Client: The target is dihydrodiol dehydrogenase from Actinomycetes.

Target sequence: MTIIHNEGQDPIIQIANEFTVIQVSYTSTGQRERLLVSSPRLGFQTLLDPLQLESLTWQPPEMYSKLLDTPYGPGTELNARPLSALLGKD

Starting nanobody sequence: EVQLLESGGGLVQAGDSLRLSCAASGRTSDLLDMGWFRQAPGKEREFVAAIALIIGNTYYADSVKGRFTISRDNAKNTVYLQMNSLKPEDTAIYYCAAISPGSGYRIFDPDSYEYWGQGTQVTVSS

The two are predicted to dock like this:
């Protein structure tokens, strides 16, 4: 685990394994609090509000395993390489 | 609603530098990413560079890595594209674009960008 500190910004929590790196940051707009979950390797991000985050706590572990069984995320367009310099979507 | 206004385009010679600016106005506090795309005549709009406004990561097309640098002001309302070592192949209309909140988004994908500027012409003569 790494905590990245940028001047004047909330810290970024970074966790990684042999497959990927994930960054998590706090954000708030007009009292609406959310976490930004980012895959820098893939250039994919999502915002999760407190209700969405709470829903993760009541999921059975099989739900997370099933997400990983979908070939490399929603729609299977990931995992081989970043899209930045390559073809469009397959 | 967000409006994006590009500035800084112009006519330069190969090897010169230019700096583009994109000022965001309106309801800007929700913006997640800002970036630059370009379109040459007869070609598809292509990704150039982007900055994730919350985390600060920067992303570049391979064709501009090492020559272009994206940055932002402290208020996160203005994004800059410093273009060095310009080539005639960089000639295009440069568009600023921004991503607003959604459940998921992809920085390289123009379909993820909700707001677009009117574009600024960059012309690089040999």
């Amino acid at each position: 685990m790494t905590i990245i500190h940028n001047e004047g910004q909330d810290p970024i929590i970074q966790i990684a394994n042999e497959f990927t790196v994930i960054q998590v940051s706090y954000t708030s707009t007009g009292q609406r609090e959310r976490l930004l979950v980012s895959s820098p390797r893939l250039g994919f991000q999502t915002l999760l509000d407190p209700l969405q985050l709470e829903s993760l706590t009541w999921q059975p572990p099989e739900m997370y395993s099933k997400l990983l069984d979908t070939p490399y995320g929603p729609g299977t367009e990931l995992n081989a390489r970043p899209l930045s310099a390559l073809l469009g979507k397959d | 609603e967000v409006q994006l206004l590009e500035s800084g385009g112009g006519l330069v010679q190969a090897g010169d530098s230019l700096r583009l600016s994109c000022a965001a106005s309106g309801r800007t506090s929700d913006l997640l990413d800002m970036g630059w795309f370009r379109q040459a005549p007869g070609k598809e709009r292509e990704f150039v560079a982007a900055i994730a406004l919350i985390i600060g990561n920067t992303y570049y097309a391979d064709s501009v890595k090492g020559r272009f640098t994206i940055s932002r002001d402290n208020a996160k309302n203005t994004v800059y594209l410093q273009m060095n070592s310009l080539k005639p192949e960089d000639t295009a209309i440069y568009y600023c674009a921004a991503i607003s909140p959604g459940s998921g988004y992809r920085i390289f994908d123009p379909d993820s960008y909700e707001y677009w500027g009117q574009g600024t012409q960059v012309t690089v003569s040999s």

Consultant: All structures and binding changes here are computed predictions, not experimental observations.

Client: The first trial mutates the binder with Asp33Phe in CDR1, plus Arg106Tyr and Phe108Asp in CDR3. What happens?

Consultant: The starting design, our template, has no reliable placement on the target, so its contacts are unknown. Predicted affinity decreases. The variant cannot be placed reliably either, leaving no structural explanation.

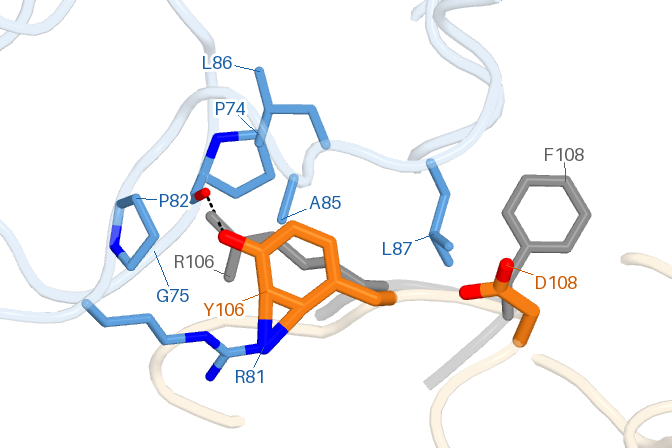
Arg106Tyr and Phe108Asp near target Arg81 and Leu86, with the old binder overlaid on the new pose, old side chains gray, new ones orange and target residues blue. Dashes in these pictures mark polar contacts in a single prediction; the description keeps to bonds found in a majority of the models.

Client: What about Pro101Asp and Gly102Asn in CDR3?

Consultant: Predicted affinity is about the same, and the template stays. With these polar side chains, the binding position remains uncertain.

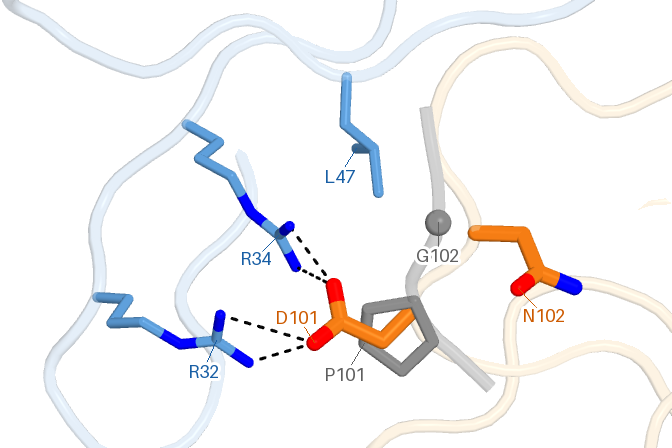
Pro101Asp and Gly102Asn with target Arg32, Arg34 and Leu47.

Client: And Asp33Ala, Pro101Ser and Phe108Trp?

Consultant: Together they decrease predicted affinity. Without a dependable pose, I cannot say why.

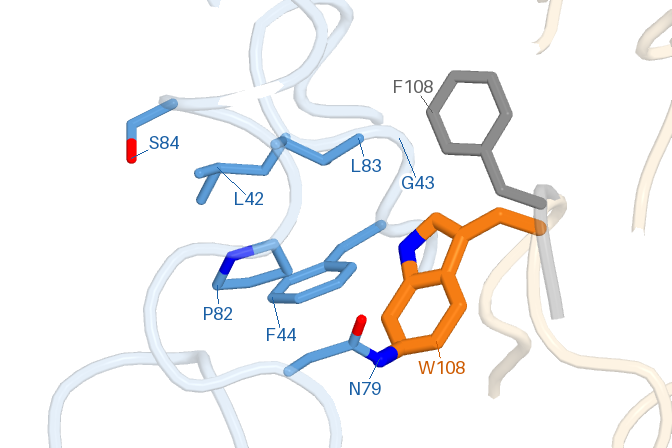
Phe108Trp with target Leu42, Phe44 and Pro82.

Client: Suppose Asn57Ser in CDR2 accompanies Arg106Tyr and Phe108Ile?

Consultant: Predicted affinity hardly moves, and no clear binding mode emerges. The mutations are dropped.

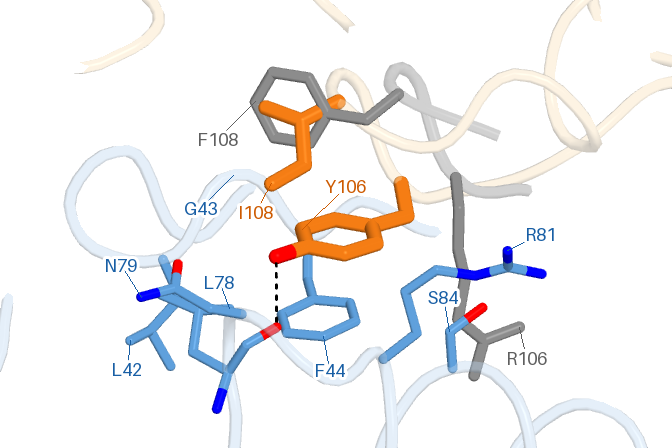
Arg106Tyr and Phe108Ile with target Leu42, Phe44 and Leu78.

Client: How do Asp30His in CDR1 and Phe108Ser fare?

Consultant: They leave predicted affinity essentially unchanged and the interface unresolved, so neither is kept.

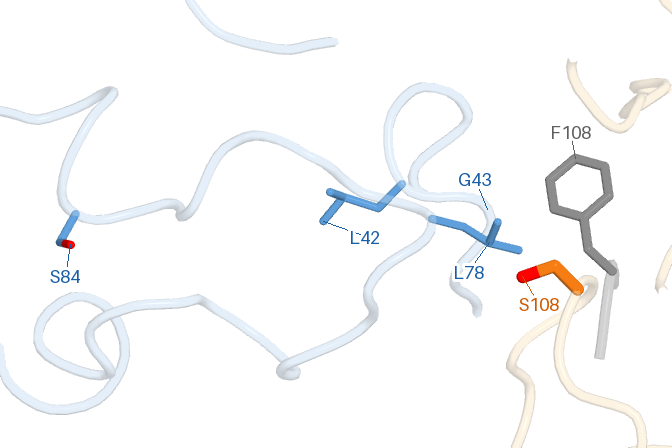
Phe108Ser with target Leu42, Leu78 and Ser84.

Client: What of Tyr59Gln in CDR2, with Pro101His and Tyr105Phe in CDR3?

Consultant: There is a decrease in predicted affinity. Two hydroxyls disappear, but the placement is too doubtful to say whether they matter.

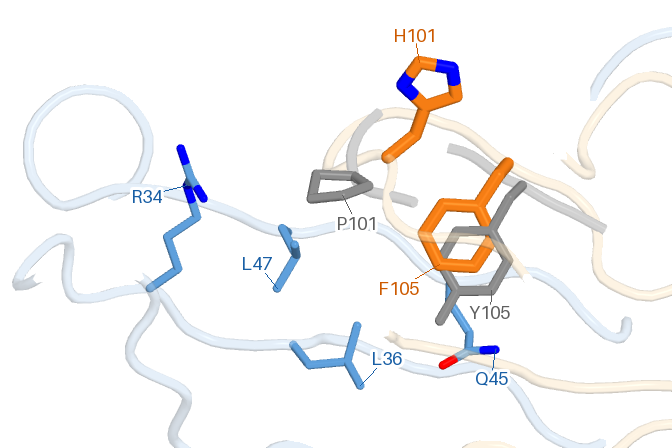
Tyr105Phe and Pro101His with target Arg34, Gln45 and Leu47.

Client: And Ser103Val with Phe108Tyr, both in CDR3?

Consultant: Predicted affinity stays roughly level, again without trustworthy contacts. The template stands.

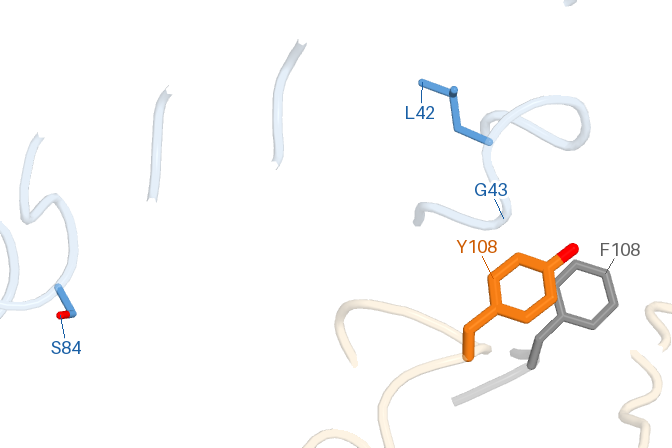
Phe108Tyr with target Leu42, Gly43 and Ser84.

Client: What do Asp33Asn, Tyr105Ile and Phe108Glu do?

Consultant: Predicted affinity decreases, and the unsettled pose offers no reason. The starting design is still the template.

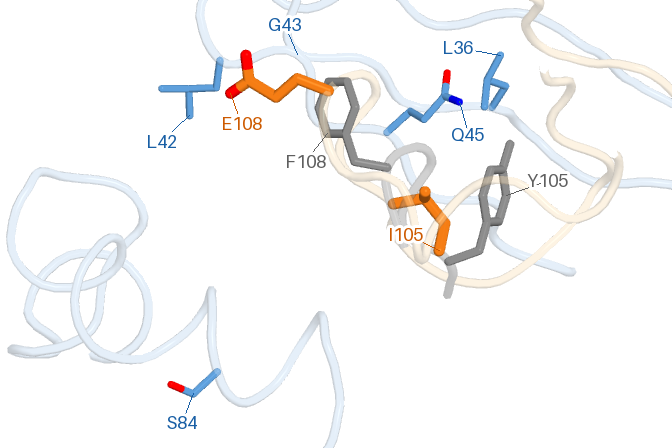
Tyr105Ile and Phe108Glu with target Leu36, Leu42 and Gln45.

Client: How about Gly56Arg and Asn57Phe in CDR2?

Consultant: Neither original residue has known partners. Predicted affinity increases, and this becomes the template. A credible pose appears: Arg56 lies against target Asn6 and hydrogen-bonds to target Gln9, while Phe57 rests on target Pro40 and Leu86. A long hydrogen-bond donor beside a ring covering nonpolar surface probably anchors the loop, though their contributions cannot be separated.

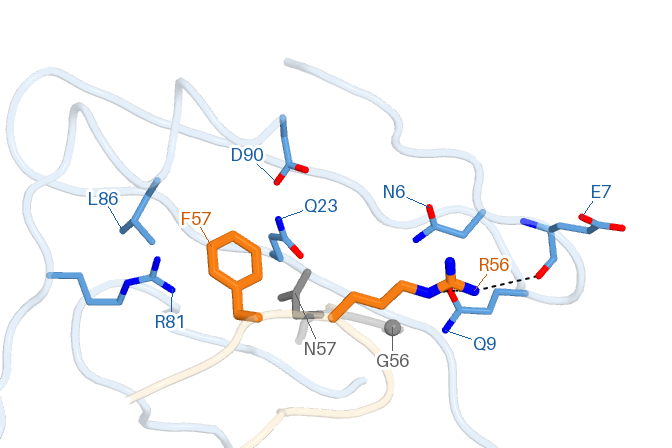
Asn57Phe and Gly56Arg with target Asn6, Gln9 and Leu86.

Client: Next come Ala52Phe in CDR2, and Pro101Phe and Ser103Gln in CDR3. What changes?

Consultant: Ala52 only grazes target Gln45, and Pro101 brushes target Thr29 and Leu47. Ser103 uses its backbone to hydrogen-bond with target Thr46 and Leu47. Predicted affinity increases greatly, and all three mutations enter the template.

Phe52 now covers target Gly43, Phe44 and Gln45, and Phe101 sits against target Arg34 and Leu47. Gln103 hydrogen-bonds to the target's Gln52 and Leu47 backbone. Binder Asp30 also gains packing with target Thr29, and binder Leu32 with target Leu36 and Leu47. The rings plausibly fill space over the target's strands that smaller residues leave open.

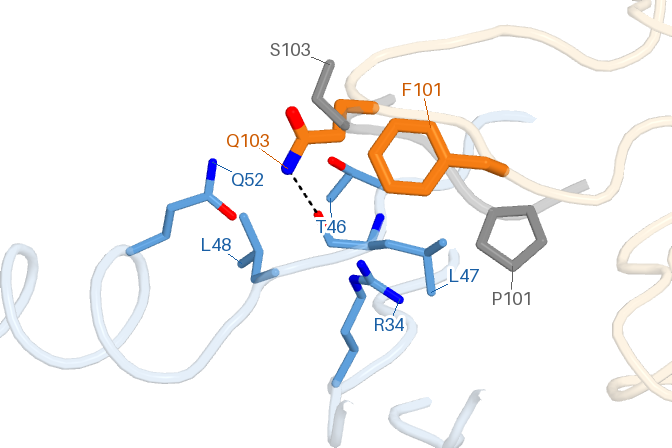
Ser103Gln and Pro101Phe with target Arg34, Leu47 and Gln52, the old binder overlaid on the new pose.

Client: What follows from Asp30Gln, Thr58Leu and Arg106Asn, one in each CDR?

Consultant: Asp30 packs against and hydrogen-bonds to target Thr29, Thr58 has no stable partner, and Arg106 leans on target Phe44. Predicted affinity decreases sharply, so the template stays.

The pose shifts, and neither Gln30 nor Leu58 holds a contact. Asn106 bonds to the target's Leu42 backbone and meets its Gly43 and Phe44. Binder Phe52 trades those last two for target Leu36 and Leu47, while binder Leu32 loses target Leu36. Losing the Asp30 contact may help unseat the binder, but this trial does not isolate it.

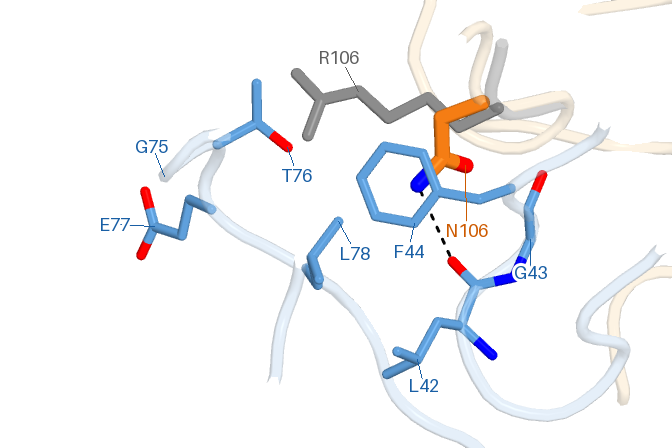
Arg106Asn with target Leu42, Gly43 and Phe44.

Client: And Arg106Asn with Met34Val in CDR1 and Phe108Gln?

Consultant: Arg106 starts against target Phe44, Met34 has no lasting contact, and Phe108 skims target Leu42, Phe44 and Thr76. This combination increases predicted affinity and becomes the template.

Asn106 still touches target Phe44 and hydrogen-bonds to the backbone of target Leu42 and Gly43. Binder Asp33 gains a hydrogen bond to target Gln45, while Val34 and Gln108 have no steady partners. A short amide seems suited to this exposed backbone, but Asn106 also appears in the previous trial's loss and cannot take sole credit.

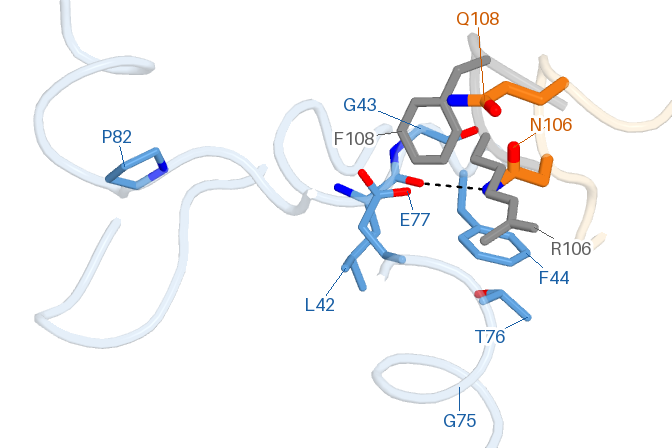
Arg106Asn and Phe108Gln with target Leu42, Gly43 and Phe44.

Client: What if Phe52Ala and Phe101Pro restore two original residues?

Consultant: Phe52 currently contacts target Gly43 and Gln45, and Phe101 target Arg34 and Leu47. A large decrease in predicted affinity results, so both rings stay. The smaller residues make only glancing contact. Binder Leu32 also loses its packing, and binder Gly104 its backbone bond with target Gln45. This suggests that the rings, taken as a pair, support neighboring contacts as well as their own.

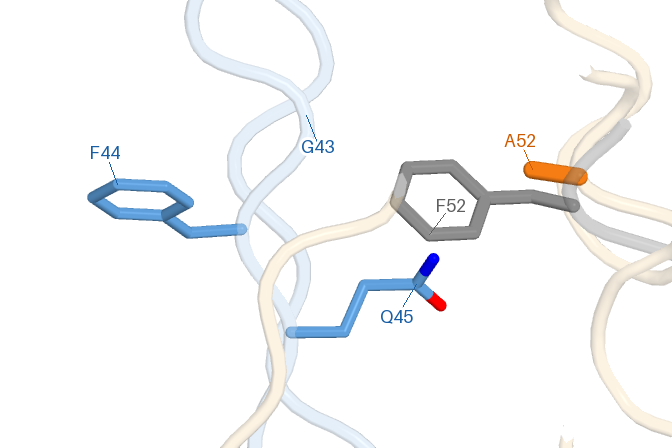
Phe52Ala with target Gly43, Phe44 and Gln45.

Client: How do Asp30Gln and Thr58Leu fare with Pro110Glu in CDR3?

Consultant: Asp30 rests on target Thr29, Thr58 just reaches target Arg81, and Pro110 has no regular partner. Predicted affinity decreases, and the set is discarded. None of the replacements engages the target steadily. Binder Leu32 loses target Leu36 and Leu47, and binder Phe101 loses target Arg34, so looser packing may be responsible.

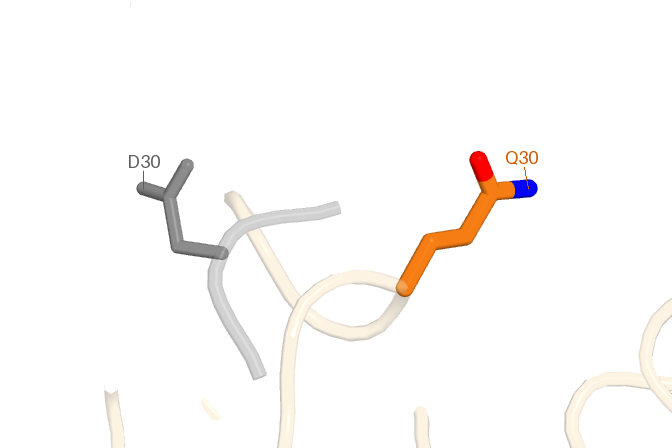
Asp30Gln, with the old binder overlaid on the new pose and no target residue close enough to draw.

Client: And Asp30Gln and Thr58Leu with Asp111Asn in CDR3 instead?

Consultant: Asp30 and Thr58 start as before, and Asp111 has no persistent contact. Again predicted affinity decreases, leaving the template in place. The Leu58 backbone hydrogen-bonds to target Arg81 and Asn111 remains unengaged, but Gln30 loses target Thr29, which may outweigh the new bond.

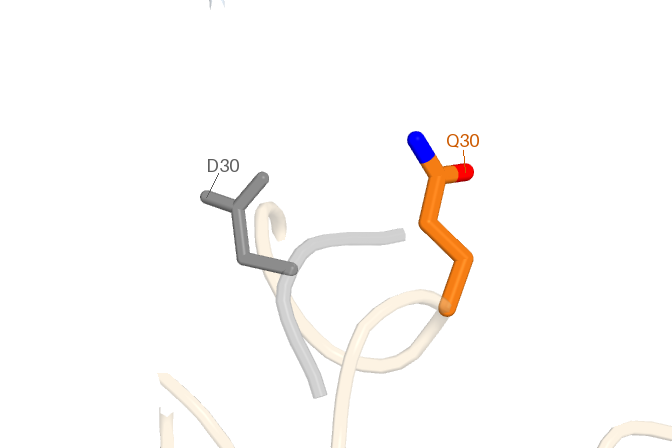
Asp30Gln, the old binder superimposed on the new pose, with no target residue in drawing range.

Client: What about Leu31Ile in CDR1 with Thr58Leu and Asp111Asn?

Consultant: Of the old residues, only Thr58 has a contact, a faint one with target Arg81. Predicted affinity is about unchanged, and the template stays. Leu58 grazes target Asp90, while Ile31 and Asn111 find no partner. Binder Leu32 loses target Leu36 and binder Phe57 loses target Leu86, apparently at little cost. Since the previous trial shares two of these mutations, Asp30Gln is the likely liability there, perhaps because the longer, neutral side chain fits poorly beside target Thr29.

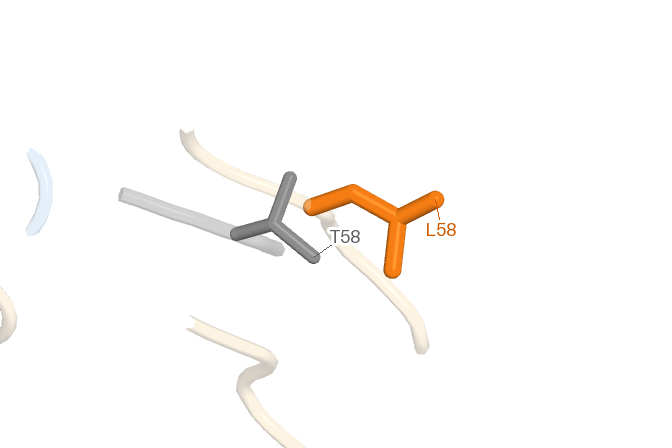
Thr58Leu, with no target residue near enough to show.

Client: Suppose CDR2 reverts through Phe52Ala, Arg56Gly and Phe57Asn?

Consultant: Phe52 meets target Gly43 and Gln45, Arg56 target Asn6 and Gln9, and Phe57 target Pro40 and Leu86. The reversal decreases predicted affinity and is not kept. Ala52 scarcely reaches target Gln45, Gly56 has no stable contact, and Asn57 hydrogen-bonds to target Gln23. Binder Ile55 moves from target Ser38 to target Ile12 and Leu36. These new contacts apparently cannot replace those of the larger side chains.

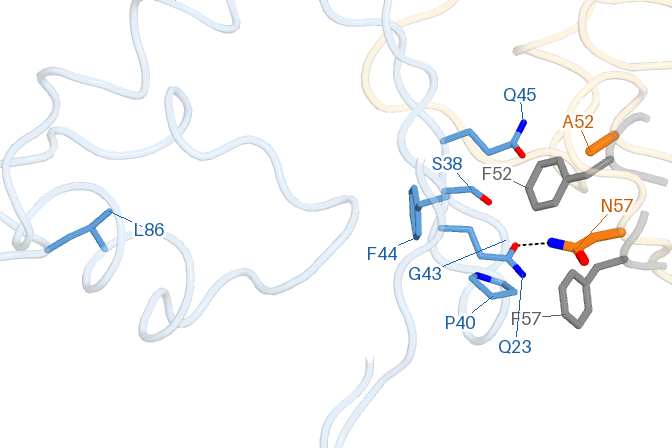
Phe57Asn and Phe52Ala with target Gln23, Pro40 and Gln45.

Client: What do Phe57Leu, Tyr59Gln and Asn106His give?

Consultant: Phe57 spans target Pro40 and Leu86. Tyr59 hydrogen-bonds to the target's Pro40 backbone and lies on its Gly43. Asn106 bonds to the backbone of target Leu42 and Gly43 and touches target Phe44. Predicted affinity decreases, so the template holds.

Leu57 keeps only target Pro40, and Gln59 makes only slight contact. His106 packs against target Gly43 and Phe44 but bonds only to target Leu42. Reduced aromatic coverage at 57 and 59 and lost hydrogen bonds could both contribute.

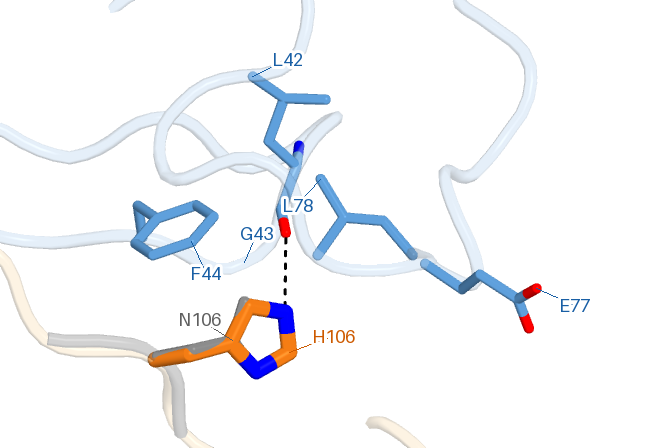
Asn106His with target Leu42, Gly43 and Phe44.

Client: And Tyr59Phe with Gly102Glu?

Consultant: Tyr59 engages target Pro40 and Gly43, while Gly102 pairs backbone to backbone with target Leu47. Predicted affinity decreases steeply, and neither mutation is kept. The binder no longer has a reliable pose. Phenylalanine lacks tyrosine's hydrogen-bonding hydroxyl, and glutamate may crowd or strain the backbone pairing, so either could be the cause.

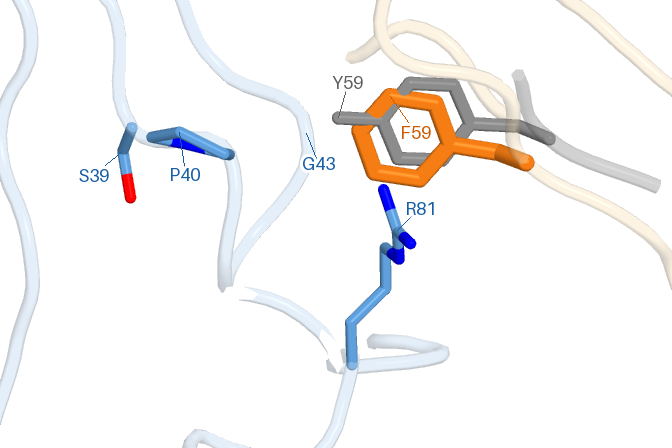
Tyr59Phe with target Ser39, Pro40 and Gly43.

Client: Which design is best overall?

Consultant: The template from the twelfth trial, carrying Met34Val, Ala52Phe, Gly56Arg, Asn57Phe, Pro101Phe, Ser103Gln, Arg106Asn and Phe108Gln. Its predicted affinity is far above the start's, with moderate confidence in the modelled interface.

Final sequence: EVQLLESGGGLVQAGDSLRLSCAASGRTSDLLDVGWFRQAPGKEREFVAAIFLIIRFTYYADSVKGRFTISRDNAKNTVYLQMNSLKPEDTAIYYCAAISFGQGYNIQDPDSYEYWGQGTQVTVSS

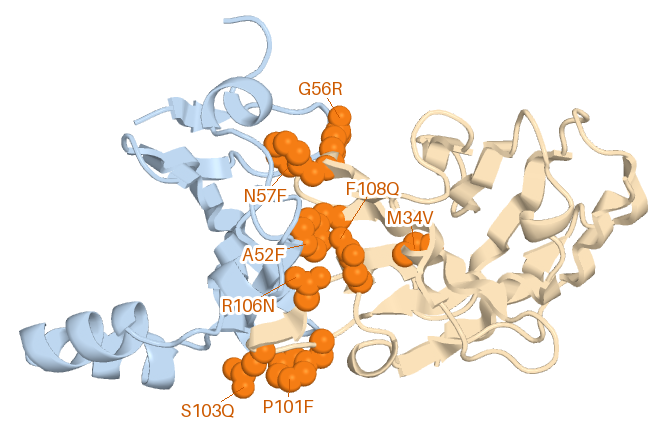
The final complex, with the target pale blue, the binder pale orange and side chains that differ from the start as orange spheres.

Client: What does this target want from a binder?

Consultant: The predictions favor aromatic rings at binder positions 52 and 101, over the target's Gly43 and Gln45 and its Arg34 and Leu47, with nonpolar binder Leu32 alongside. In CDR2 they also favor Arg56 reaching target Gln9, and Phe57 and Tyr59 around target Pro40.

CDR3 hydrogen-bonds along the target's backbone from Leu42 to Leu47, using the main chain of binder Gly102, Gly104, Tyr105 and Ile107 and the amides of binder Gln103 and Asn106. In CDR1, Asp30 meets target Thr29 and Asp33 bonds to target Gln45.

The predictions disfavor variants that shrink the rings at 52, 57, 59 or 101, put glutamine at 30, or combine Tyr59Phe with Gly102Glu. Because the mutations come in groups, these preferences are firmer for combinations than for single residues.